# Refining a nanobody against an ECF sigma factor

The target is an RNA polymerase sigma-70 factor of the ECF subfamily from a Clostridiales bacterium, possibly just one domain of it: MFQAEIRRIEKLLYRIAWSYMGSNADVEDAVQDALIKAWEKRESLRDLKQFRPWMSRILTNQCKDLLRKRKKWNFCPLEEAAAQEANAPEPDAPVLEAVSKLKPELSLLITLHYVDGYSIQDLANTLGIPESTVKTRMRSARKQIGKALLVELEEEAE

The starting binder is a nanobody (VHH) of 125 residues: DVQLVESGGGLVQPGGSLRLSCAASGRTSSTYGMGWFRQAPGKEREFVVAISRSGRTIDAVSLEGRFTISRDNAKNTVYLQINSLRPEDTAVYYCASSESMFIFVLGTPEFFDYWGQGTLVTVSS

Backbone model:
Amino acid sequence: MFQAEIRRIEKLLYRIAWSYMGSNADVEDAVQDALIKAWEKRESLRDLKQFRPWMSRILTNQCKDLLRKRKKWNFCPLEEAAAQEANAPEPDAPVLEAVSKLKPELSLLITLHYVDGYSIQDLANTLGIPESTVKTRMRSARKQIGKALLVELEEEAE
Amino acid sequence: DVQLVESGGGLVQPGGSLRLSCAASGRTSSTYGMGWFRQAPGKEREFVVAISRSGRTIDAVSLEGRFTISRDNAKNTVYLQINSLRPEDTAVYYCASSESMFIFVLGTPEFFDYWGQGTLVTVSS
Repeated sequence: MFQAEIRRIEKLLYRIAWSYMGSNADVEDAVQDALIKAWEKRESLRDLKQFRPWMSRILTNQCKDLLRKRKKWNFCPLEEAAAQEANAPEPDAPVLEAVSKLKPELSLLITLHYVDGYSIQDLANTLGIPESTVKTRMRSARKQIGKALLVELEEEAE
Repeated sequence: DVQLVESGGGLVQPGGSLRLSCAASGRTSSTYGMGWFRQAPGKEREFVVAISRSGRTIDAVSLEGRFTISRDNAKNTVYLQINSLRPEDTAVYYCASSESMFIFVLGTPEFFDYWGQGTLVTVSS
């Protein structure tokens, strides 16, 4: 039961962790740690209809905790920068580059909606946030992408 | 499909060491996790250790770190180093692989999709 649900949403878990972590190794660490925590707490989930938002929240909190620990420890930027550059996807188009610069929660919504085909209602139900919040974040994300693209067009015209 | 072939089993004395190998072939590009289970006579199959594609390892706490997994991606092979062997380590050791990116870290057999036929390790008393 738990196993079948996790298998169905592995792509979602990857998308969530990627939006925060930015490398495959960090994504694996975050998702695997979150799964262990979820397994330990699985008895607290009483309604399987809430599995997706429940699991999404556990993973999001795990990612945020990992990022806070990195900031607290003042890890050497040189080593992390080199690893990120080696594993970072290369943006192929100006739109993809603009999306990559968004805050994680905005980048995730854009990716799930436009790449993976999630509706606004799907996003709300899956991430456990109100539809009004999804709409506001989508609007903000599109506005920021539009600004980034407009600046690039002006530079090329000169 | 993925085919898994174990080797390296045999008879050893208590306190000895063994290194088991598991070679994978077929559609190995979709293999994310590989690991080892064991089954002693009259017991259920027990998780030993697993390793992710990136090299992160997960082991059964009860085995006290005596089992070490490593992975050679160029050869599509994983290894199980067993140290300080005890008579209770006598079992058939099975290699397993998972097409799931993450869930195999929970260490139960249903999270693994392909299995080898096993190699027998006997620790004499």

The site is a helical surface of the target, combining hydrophobic residues (I6, Y14, V27, V31, L35, I36, W39) with acidic ones (E10, E28, D29, D33) and polar or basic ones (Q3, R7, Q32). The nanobody reaches it through its CDR2 and CDR3 loops. Numbering runs sequentially along each chain and follows no antibody scheme.

All structures, and all verdicts on whether binding rises, falls or holds, come from computation rather than measurement. Each candidate is made from and compared with the parent sequence, the best design up to that point. Substitutions are always in the binder.

## F112L

What happens when leucine replaces phenylalanine at CDR3 position 112?

Result: Predicted affinity decreases sharply. F112 only grazes the target's R7, yet the candidate cannot be placed reliably on the target. So small a contact does not explain the loss; the ring may instead support the loop's shape.

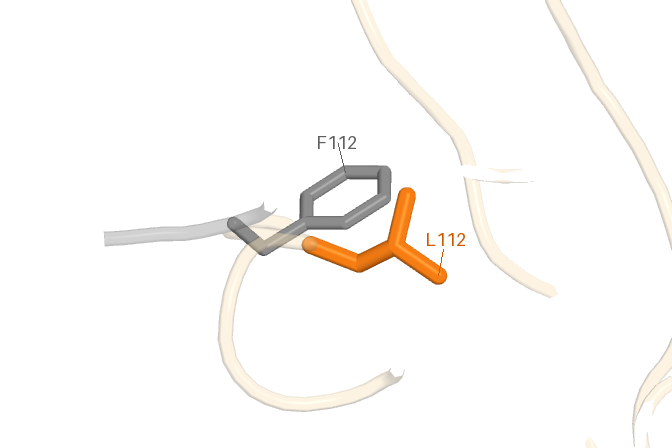
F112L, with the old side chain gray and the new one orange; target residues are blue in close-ups, but none is near enough to appear here. Throughout, dashed lines are the polar contacts of just the one model drawn; the description keeps to bonds found in a majority of the models.

## M101L

Can a branched leucine stand in for the flexible methionine at 101 in CDR3?

Result: M101L is expected to hurt badly. M101 makes only glancing contact with the target's E10, Y14 and Q32, and with leucine the binding arrangement becomes uncertain. Perhaps an unbranched chain fits where a branched one cannot.

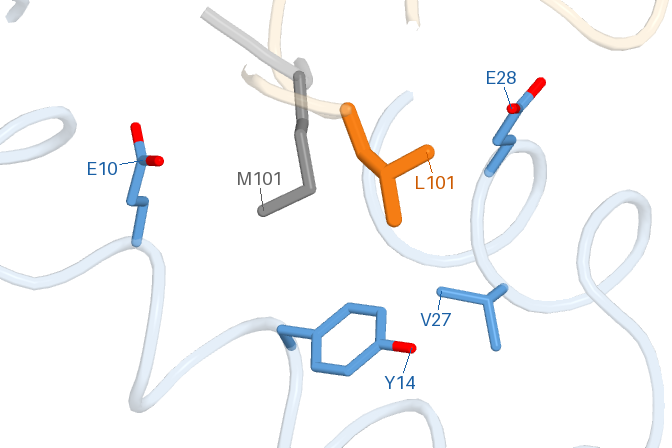
M101L with the target's E10, Y14, V27 and E28.

## I103F + L106F

How do two new aromatic rings in CDR3 fare?

Result: The pair is predicted to weaken binding greatly. In the parent sequence, I103 rests against the target's I6, and L106 against its F2, L35 and W39. The candidate has no dependable docked structure. Two rings may crowd this hydrophobic surface, but neither can be blamed individually.

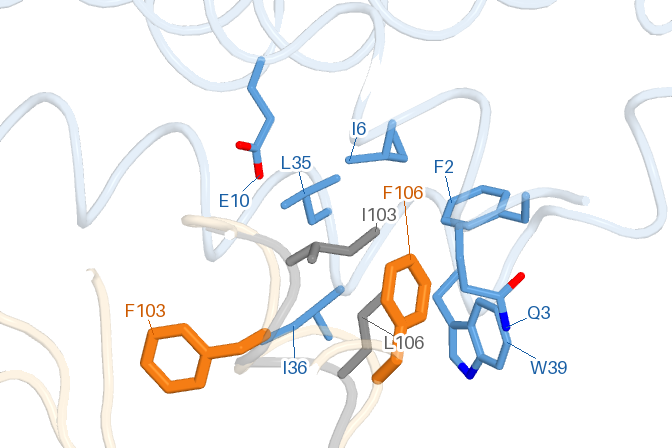
I103F + L106F laid onto the parent's pose, with the target's F2, Q3, I6, E10, L35, I36 and W39.

## F102I

Is isoleucine interchangeable with phenylalanine at CDR3 position 102?

Result: This candidate is expected to be a much weaker binder. F102 nestles among the target's E10, Y14, V27, E28 and V31, and with isoleucine no convincing complex emerges. A shorter, branched side chain probably cannot fill the space the flat ring occupies.

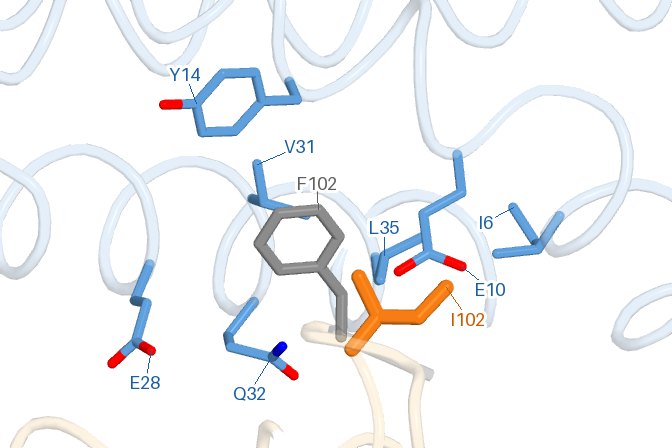
F102I with the target's I6, E10, Y14, E28, V31, Q32 and L35.

## F104V

What follows from shrinking F104, also in CDR3, to valine?

Result: Predicted affinity decreases. Both side chains merely brush the target's Q32, so direct contacts do not account for the difference. The ring may matter within the binder itself.

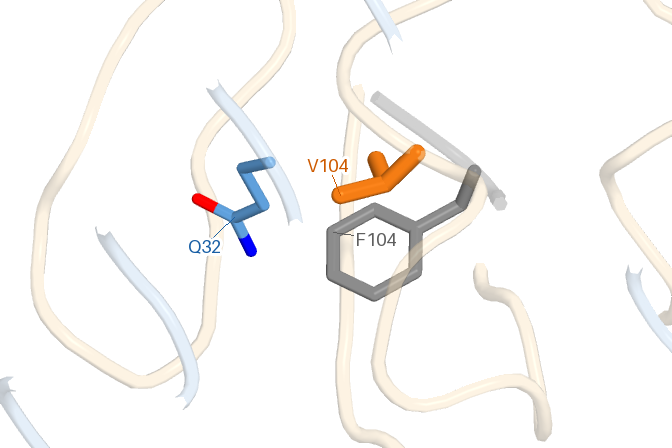
F104V with the target's Q32.

## S100K + L106M

What do lysine at 100 and methionine at 106 do to CDR3?

Result: Together they are expected to hurt severely. S100 hydrogen-bonds to the target's E10, while L106 sits against its F2, L35 and W39; the candidate finds no trustworthy placement. Lysine might seem to suit a nearby glutamate, but it needs far more room than serine. Methionine could equally be responsible.

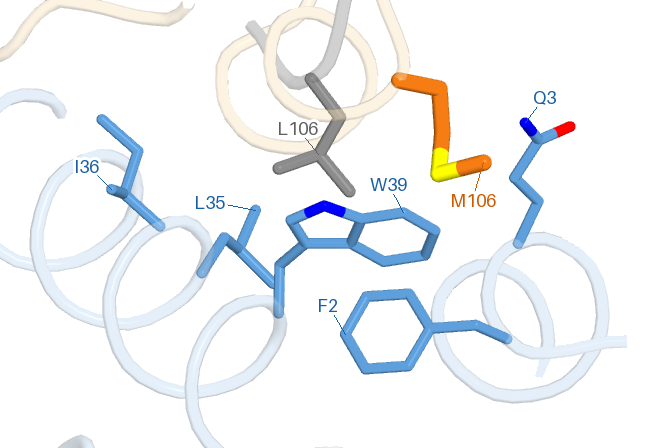
L106M with the target's F2, Q3, L35, I36 and W39.

## R56Y + I103E + T108D

How does the binder respond to tyrosine in CDR2 and two acidic residues in CDR3?

Result: The combination is predicted to weaken binding. R56 forms a salt bridge with the target's D33 and hydrogen bonds with its Q32 and D29 backbone. Y56 instead lies against the target's I36 and K37 and hydrogen-bonds to E40. E103 gives up isoleucine's contact with the target's I6, and D108 has no lasting partner.

The binder settles in a different position, gaining hydrogen bonds through its Y32 but losing those from S54 and S100. Making it more negative plausibly suits this acidic site poorly, though the three effects cannot be separated.

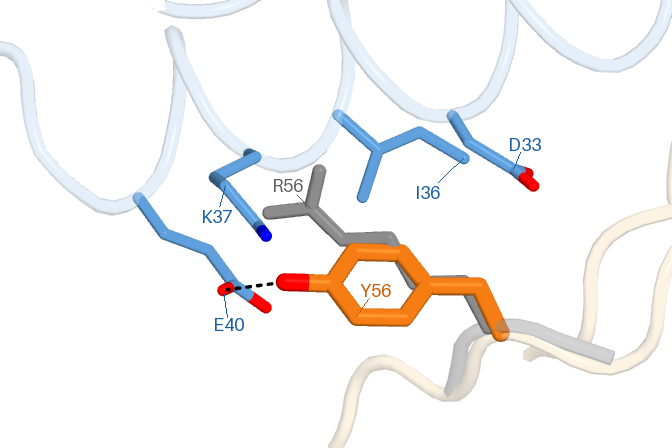
R56Y, with the old binder laid onto the new pose, beside the target's D33, I36, K37 and E40.

## S54R

What does arginine do in place of serine at CDR2 position 54?

Result: Predicted affinity increases. S54 offers a hydrogen bond to the target's E28. R54 forms salt bridges with both E28 and D29 and lies along A25 and E28, while the binder's M101 also gains contact with E28. A long, positive side chain appears well matched to these neighboring acids. S54R enters the parent sequence.

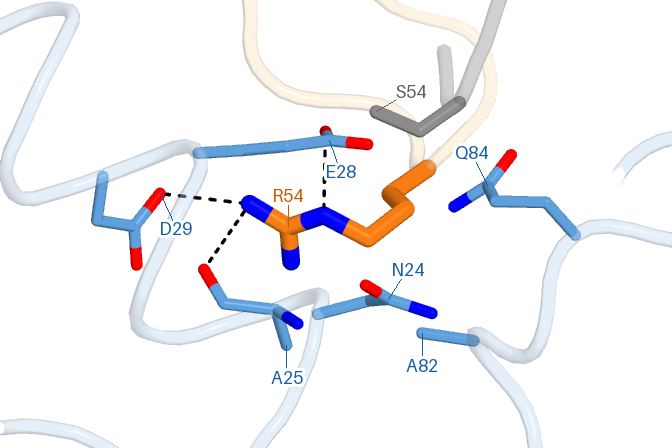
S54R with the target's N24, A25, E28 and D29.

## S52R + R54L + V105L

What if the CDR2 arginine moves from 54 to 52, with leucines at 54 and at 105 in CDR3?

Result: A far weaker binder is expected. S52 has no persistent target contact in the parent sequence, R54 pairs with the target's E28 and D29, and V105 touches its Q32 and I36. The candidate's position is unresolved. Leucine cannot make R54's salt bridges, and added bulk at 52 or 105 may contribute too.

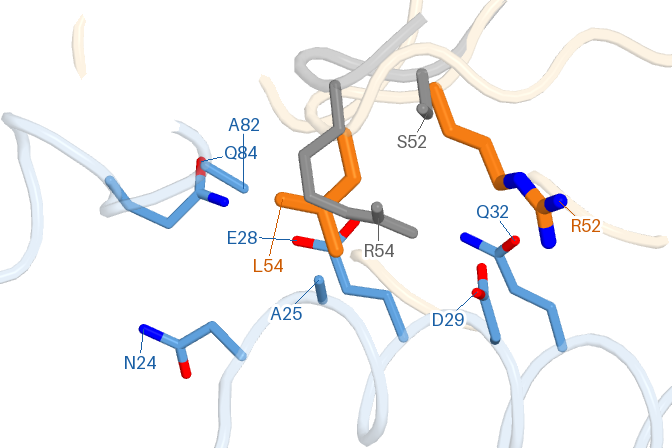
S52R + R54L laid onto the parent's pose, with the target's A25, E28, D29 and Q32.

## V105A

What is the effect of trimming CDR3's V105 to alanine?

Result: V105A is expected to hurt. Valine reaches the target's Q32 and I36, whereas alanine reaches only Q32. Losing the hydrophobic contact with I36 is a plausible cost in this parent sequence.

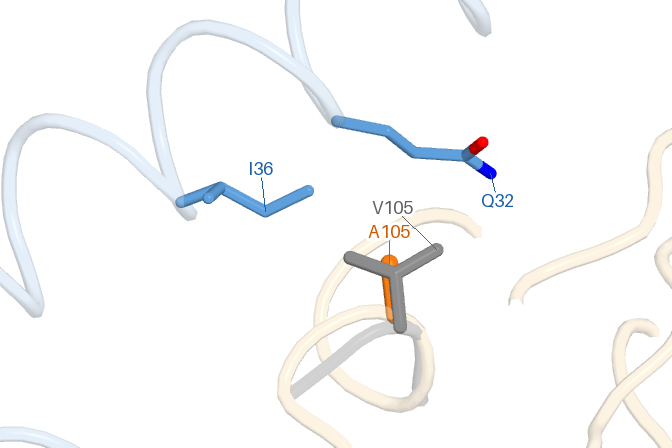
V105A with the target's Q32 and I36.

## Y32K + F104L + D113Y

How does a lysine in CDR1 combine with leucine and tyrosine in CDR3?

Result: Predicted affinity decreases steeply. The binder's Y32 has no regular target partner here, F104 skims the target's Q32, and D113 forms a salt bridge with its R7. No reliable complex is modelled for the candidate. Tyrosine cannot keep that bridge, and two native rings also disappear, so the cause remains open.

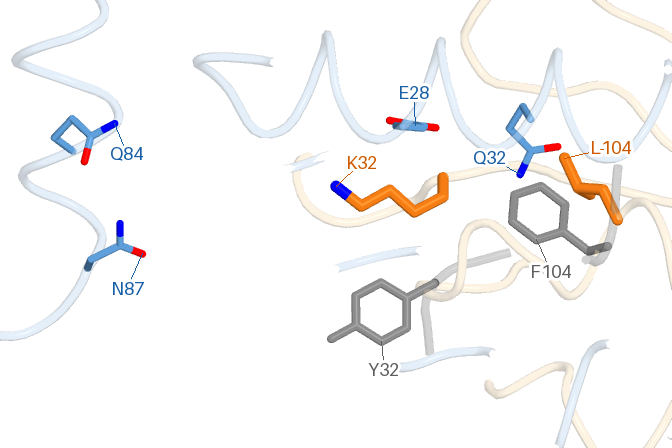
Y32K + F104L with the target's E28, Q32, Q84 and N87.

## T108I + F111W

What comes of larger hydrophobic side chains at CDR3 positions 108 and 111?

Result: Predicted affinity stays about the same. I108 touches the target's W39, as T108 does. W111 keeps phenylalanine's contact with the target's Q3, extends to F2 and W39, and makes a backbone hydrogen bond to R7. Meanwhile, the binder's F102 trades the target's Y14 and V27 for E10 and L35. Gains and losses may cancel, and the parent sequence is kept.

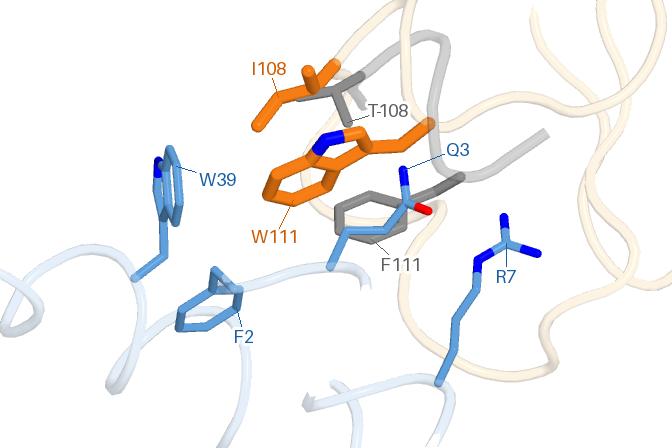
T108I + F111W with the target's F2, Q3, R7 and W39.

## R54N + V105I + F111L

How does asparagine at 54 in CDR2 fare alongside isoleucine at 105 and leucine at 111 in CDR3?

Result: These substitutions are predicted to weaken binding drastically. In the parent sequence, R54 bridges to the target's E28 and D29, V105 meets its Q32 and I36, and F111 covers its Q3. The candidate cannot be docked with confidence. As in the R54L combination, the charge at 54 vanishes while 105 grows, and either could matter.

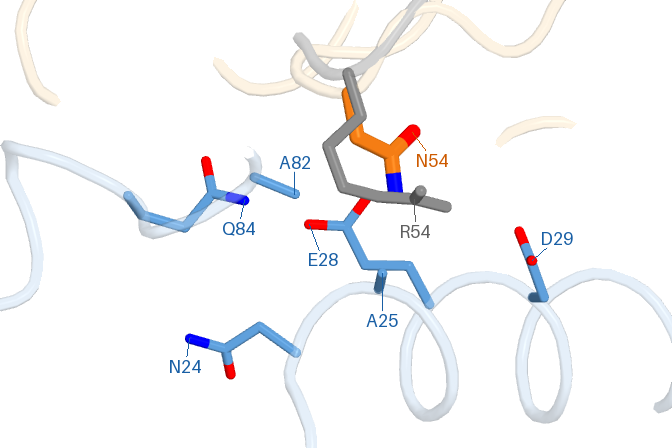
R54N laid onto the parent's pose, with the target's N24, A25, E28 and D29.

## I58N + S100A + T108Q

What happens with asparagine at 58 in CDR2, plus alanine at 100 and glutamine at 108 in CDR3?

Result: This candidate is expected to be a stronger binder. Neither residue at 58 holds a target contact, A100 forfeits serine's hydrogen bond to the target's E10, and Q108 retains the contact with its W39.

Elsewhere, new hydrogen bonds link the binder's S52 to E28, its R56 to the D29 backbone, and its M101 backbone to E10, while backbone bonds from M101 to Q32 and E110 to R7 disappear. The benefit may be indirect, and no single substitution can claim it. All three join the parent sequence.

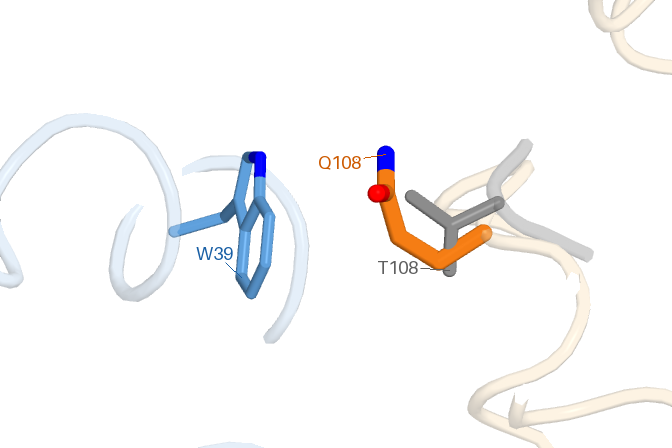
T108Q with the target's W39.

## A100G + L106F + F111L

What if CDR3 takes glycine at 100, gains a ring at 106 and loses one at 111?

Result: Little change in binding is predicted. G100, like alanine, only grazes the target's R7 and E10. F106 keeps the target's L35 and W39, adds F2 and Q3, and loses I36. L111 still meets Q3 and makes a backbone hydrogen bond to R7, but the binder's Q108 and E110 lose contacts.

L106F and F111L, each part of an earlier steep predicted loss, are thus tolerated in this setting. The parent sequence stays.

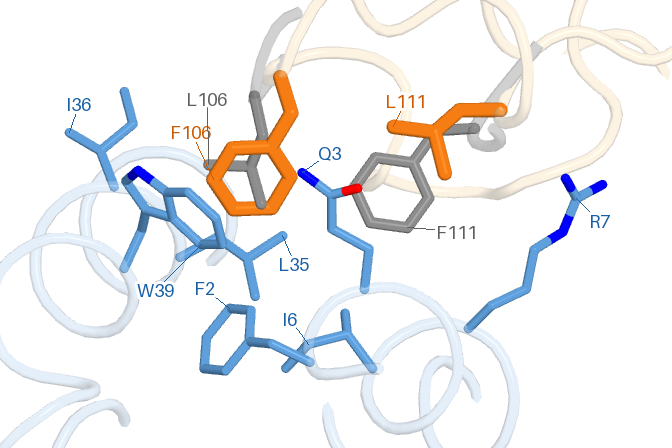
L106F + F111L with the target's F2, Q3, I6, R7, L35, I36 and W39.

## I103R

What does a positive charge do at CDR3 position 103?

Result: Predicted affinity is essentially unchanged. I103 lies against the target's I6, E10 and L35. R103 keeps I6 and the backbone hydrogen bond to E10, loses L35, and adds a salt bridge to E10. It also approaches the target's positive R7, whose salt bridge with the binder's D113 disappears. Attraction and repulsion may balance, and the substitution is not adopted.

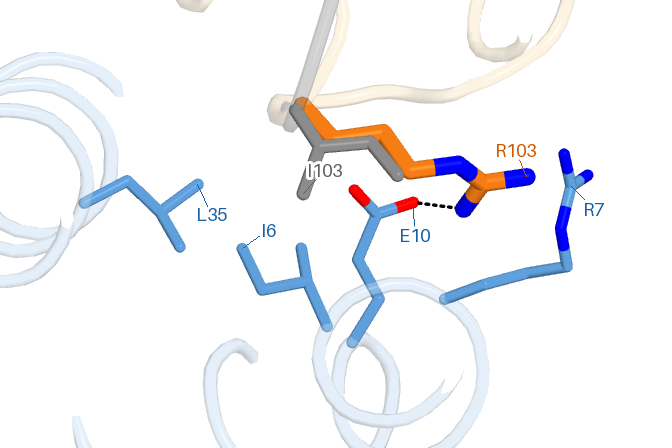
I103R with the target's I6, R7, E10 and L35.

## I103R + V105A

How do these two CDR3 substitutions behave together?

Result: The pair is predicted to strengthen binding. R103 again bridges to the target's E10 while lying near R7, and A105 again keeps Q32 but loses I36. The binder's Y32 and R56 gain contact with the target's E28, while M101 lets go of E10.

I103R alone is neutral in the predictions, and V105A alone is expected to hurt an earlier parent, so the benefit appears to depend on context. Perhaps alanine lets the loop settle around the arginine, though the contacts do not establish this. Both are carried forward.

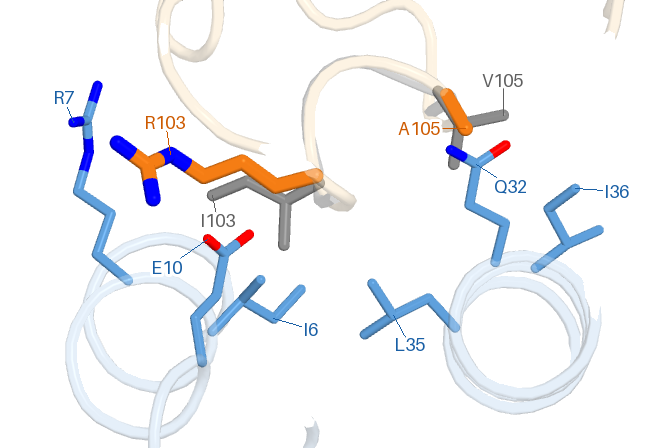
I103R + V105A with the target's I6, R7, E10, Q32, L35 and I36.

## The final design

The best design carries S54R + I58N + S100A + I103R + V105A + T108Q: DVQLVESGGGLVQPGGSLRLSCAASGRTSSTYGMGWFRQAPGKEREFVVAISRRGRTNDAVSLEGRFTISRDNAKNTVYLQINSLRPEDTAVYYCASSEAMFRFALGQPEFFDYWGQGTLVTVSS

It is expected to be a much stronger binder than the starting nanobody, and its interface is modelled with confidence.

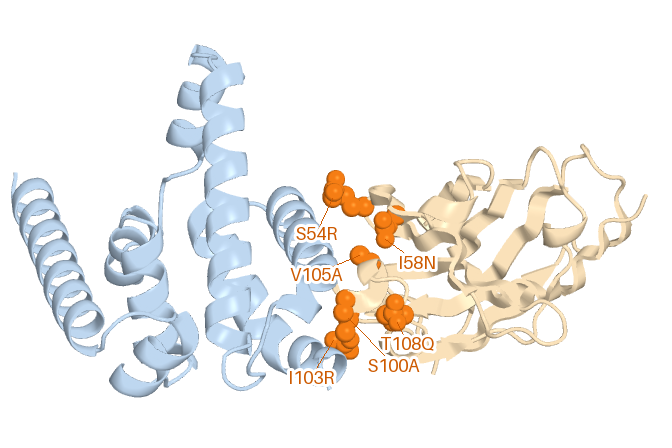
The final complex, with the target pale blue, the binder pale orange and side chains that differ from the start as orange spheres.

## What this target wants from a binder

The predictions favor positive CDR2 side chains facing the target's acidic patch: R54 pairs with E28 and D29, and R56 with D29 and D33. The binder's Y32 and S52 add hydrogen bonds to E28.

In CDR3, they favor an aromatic F102 against the target's Y14, V27 and V31, with a flexible M101 beside it. A hydrophobic residue at 106 covers the target's L35 and W39, and another at 111 covers Q3; both allow some variation in combination. Arginine at 103 reaches the target's E10 but is favored only alongside alanine at 105. Position 100 can be small and needs no side-chain hydrogen bond.

The predictions argue against M101L, F102I and shrinking F104 or F112, even though those last two rings hardly meet the target. With less certainty, because the substitutions come in groups, they also disfavor removing the CDR2 arginines, adding acids to CDR3, and enlarging positions 100 or 105.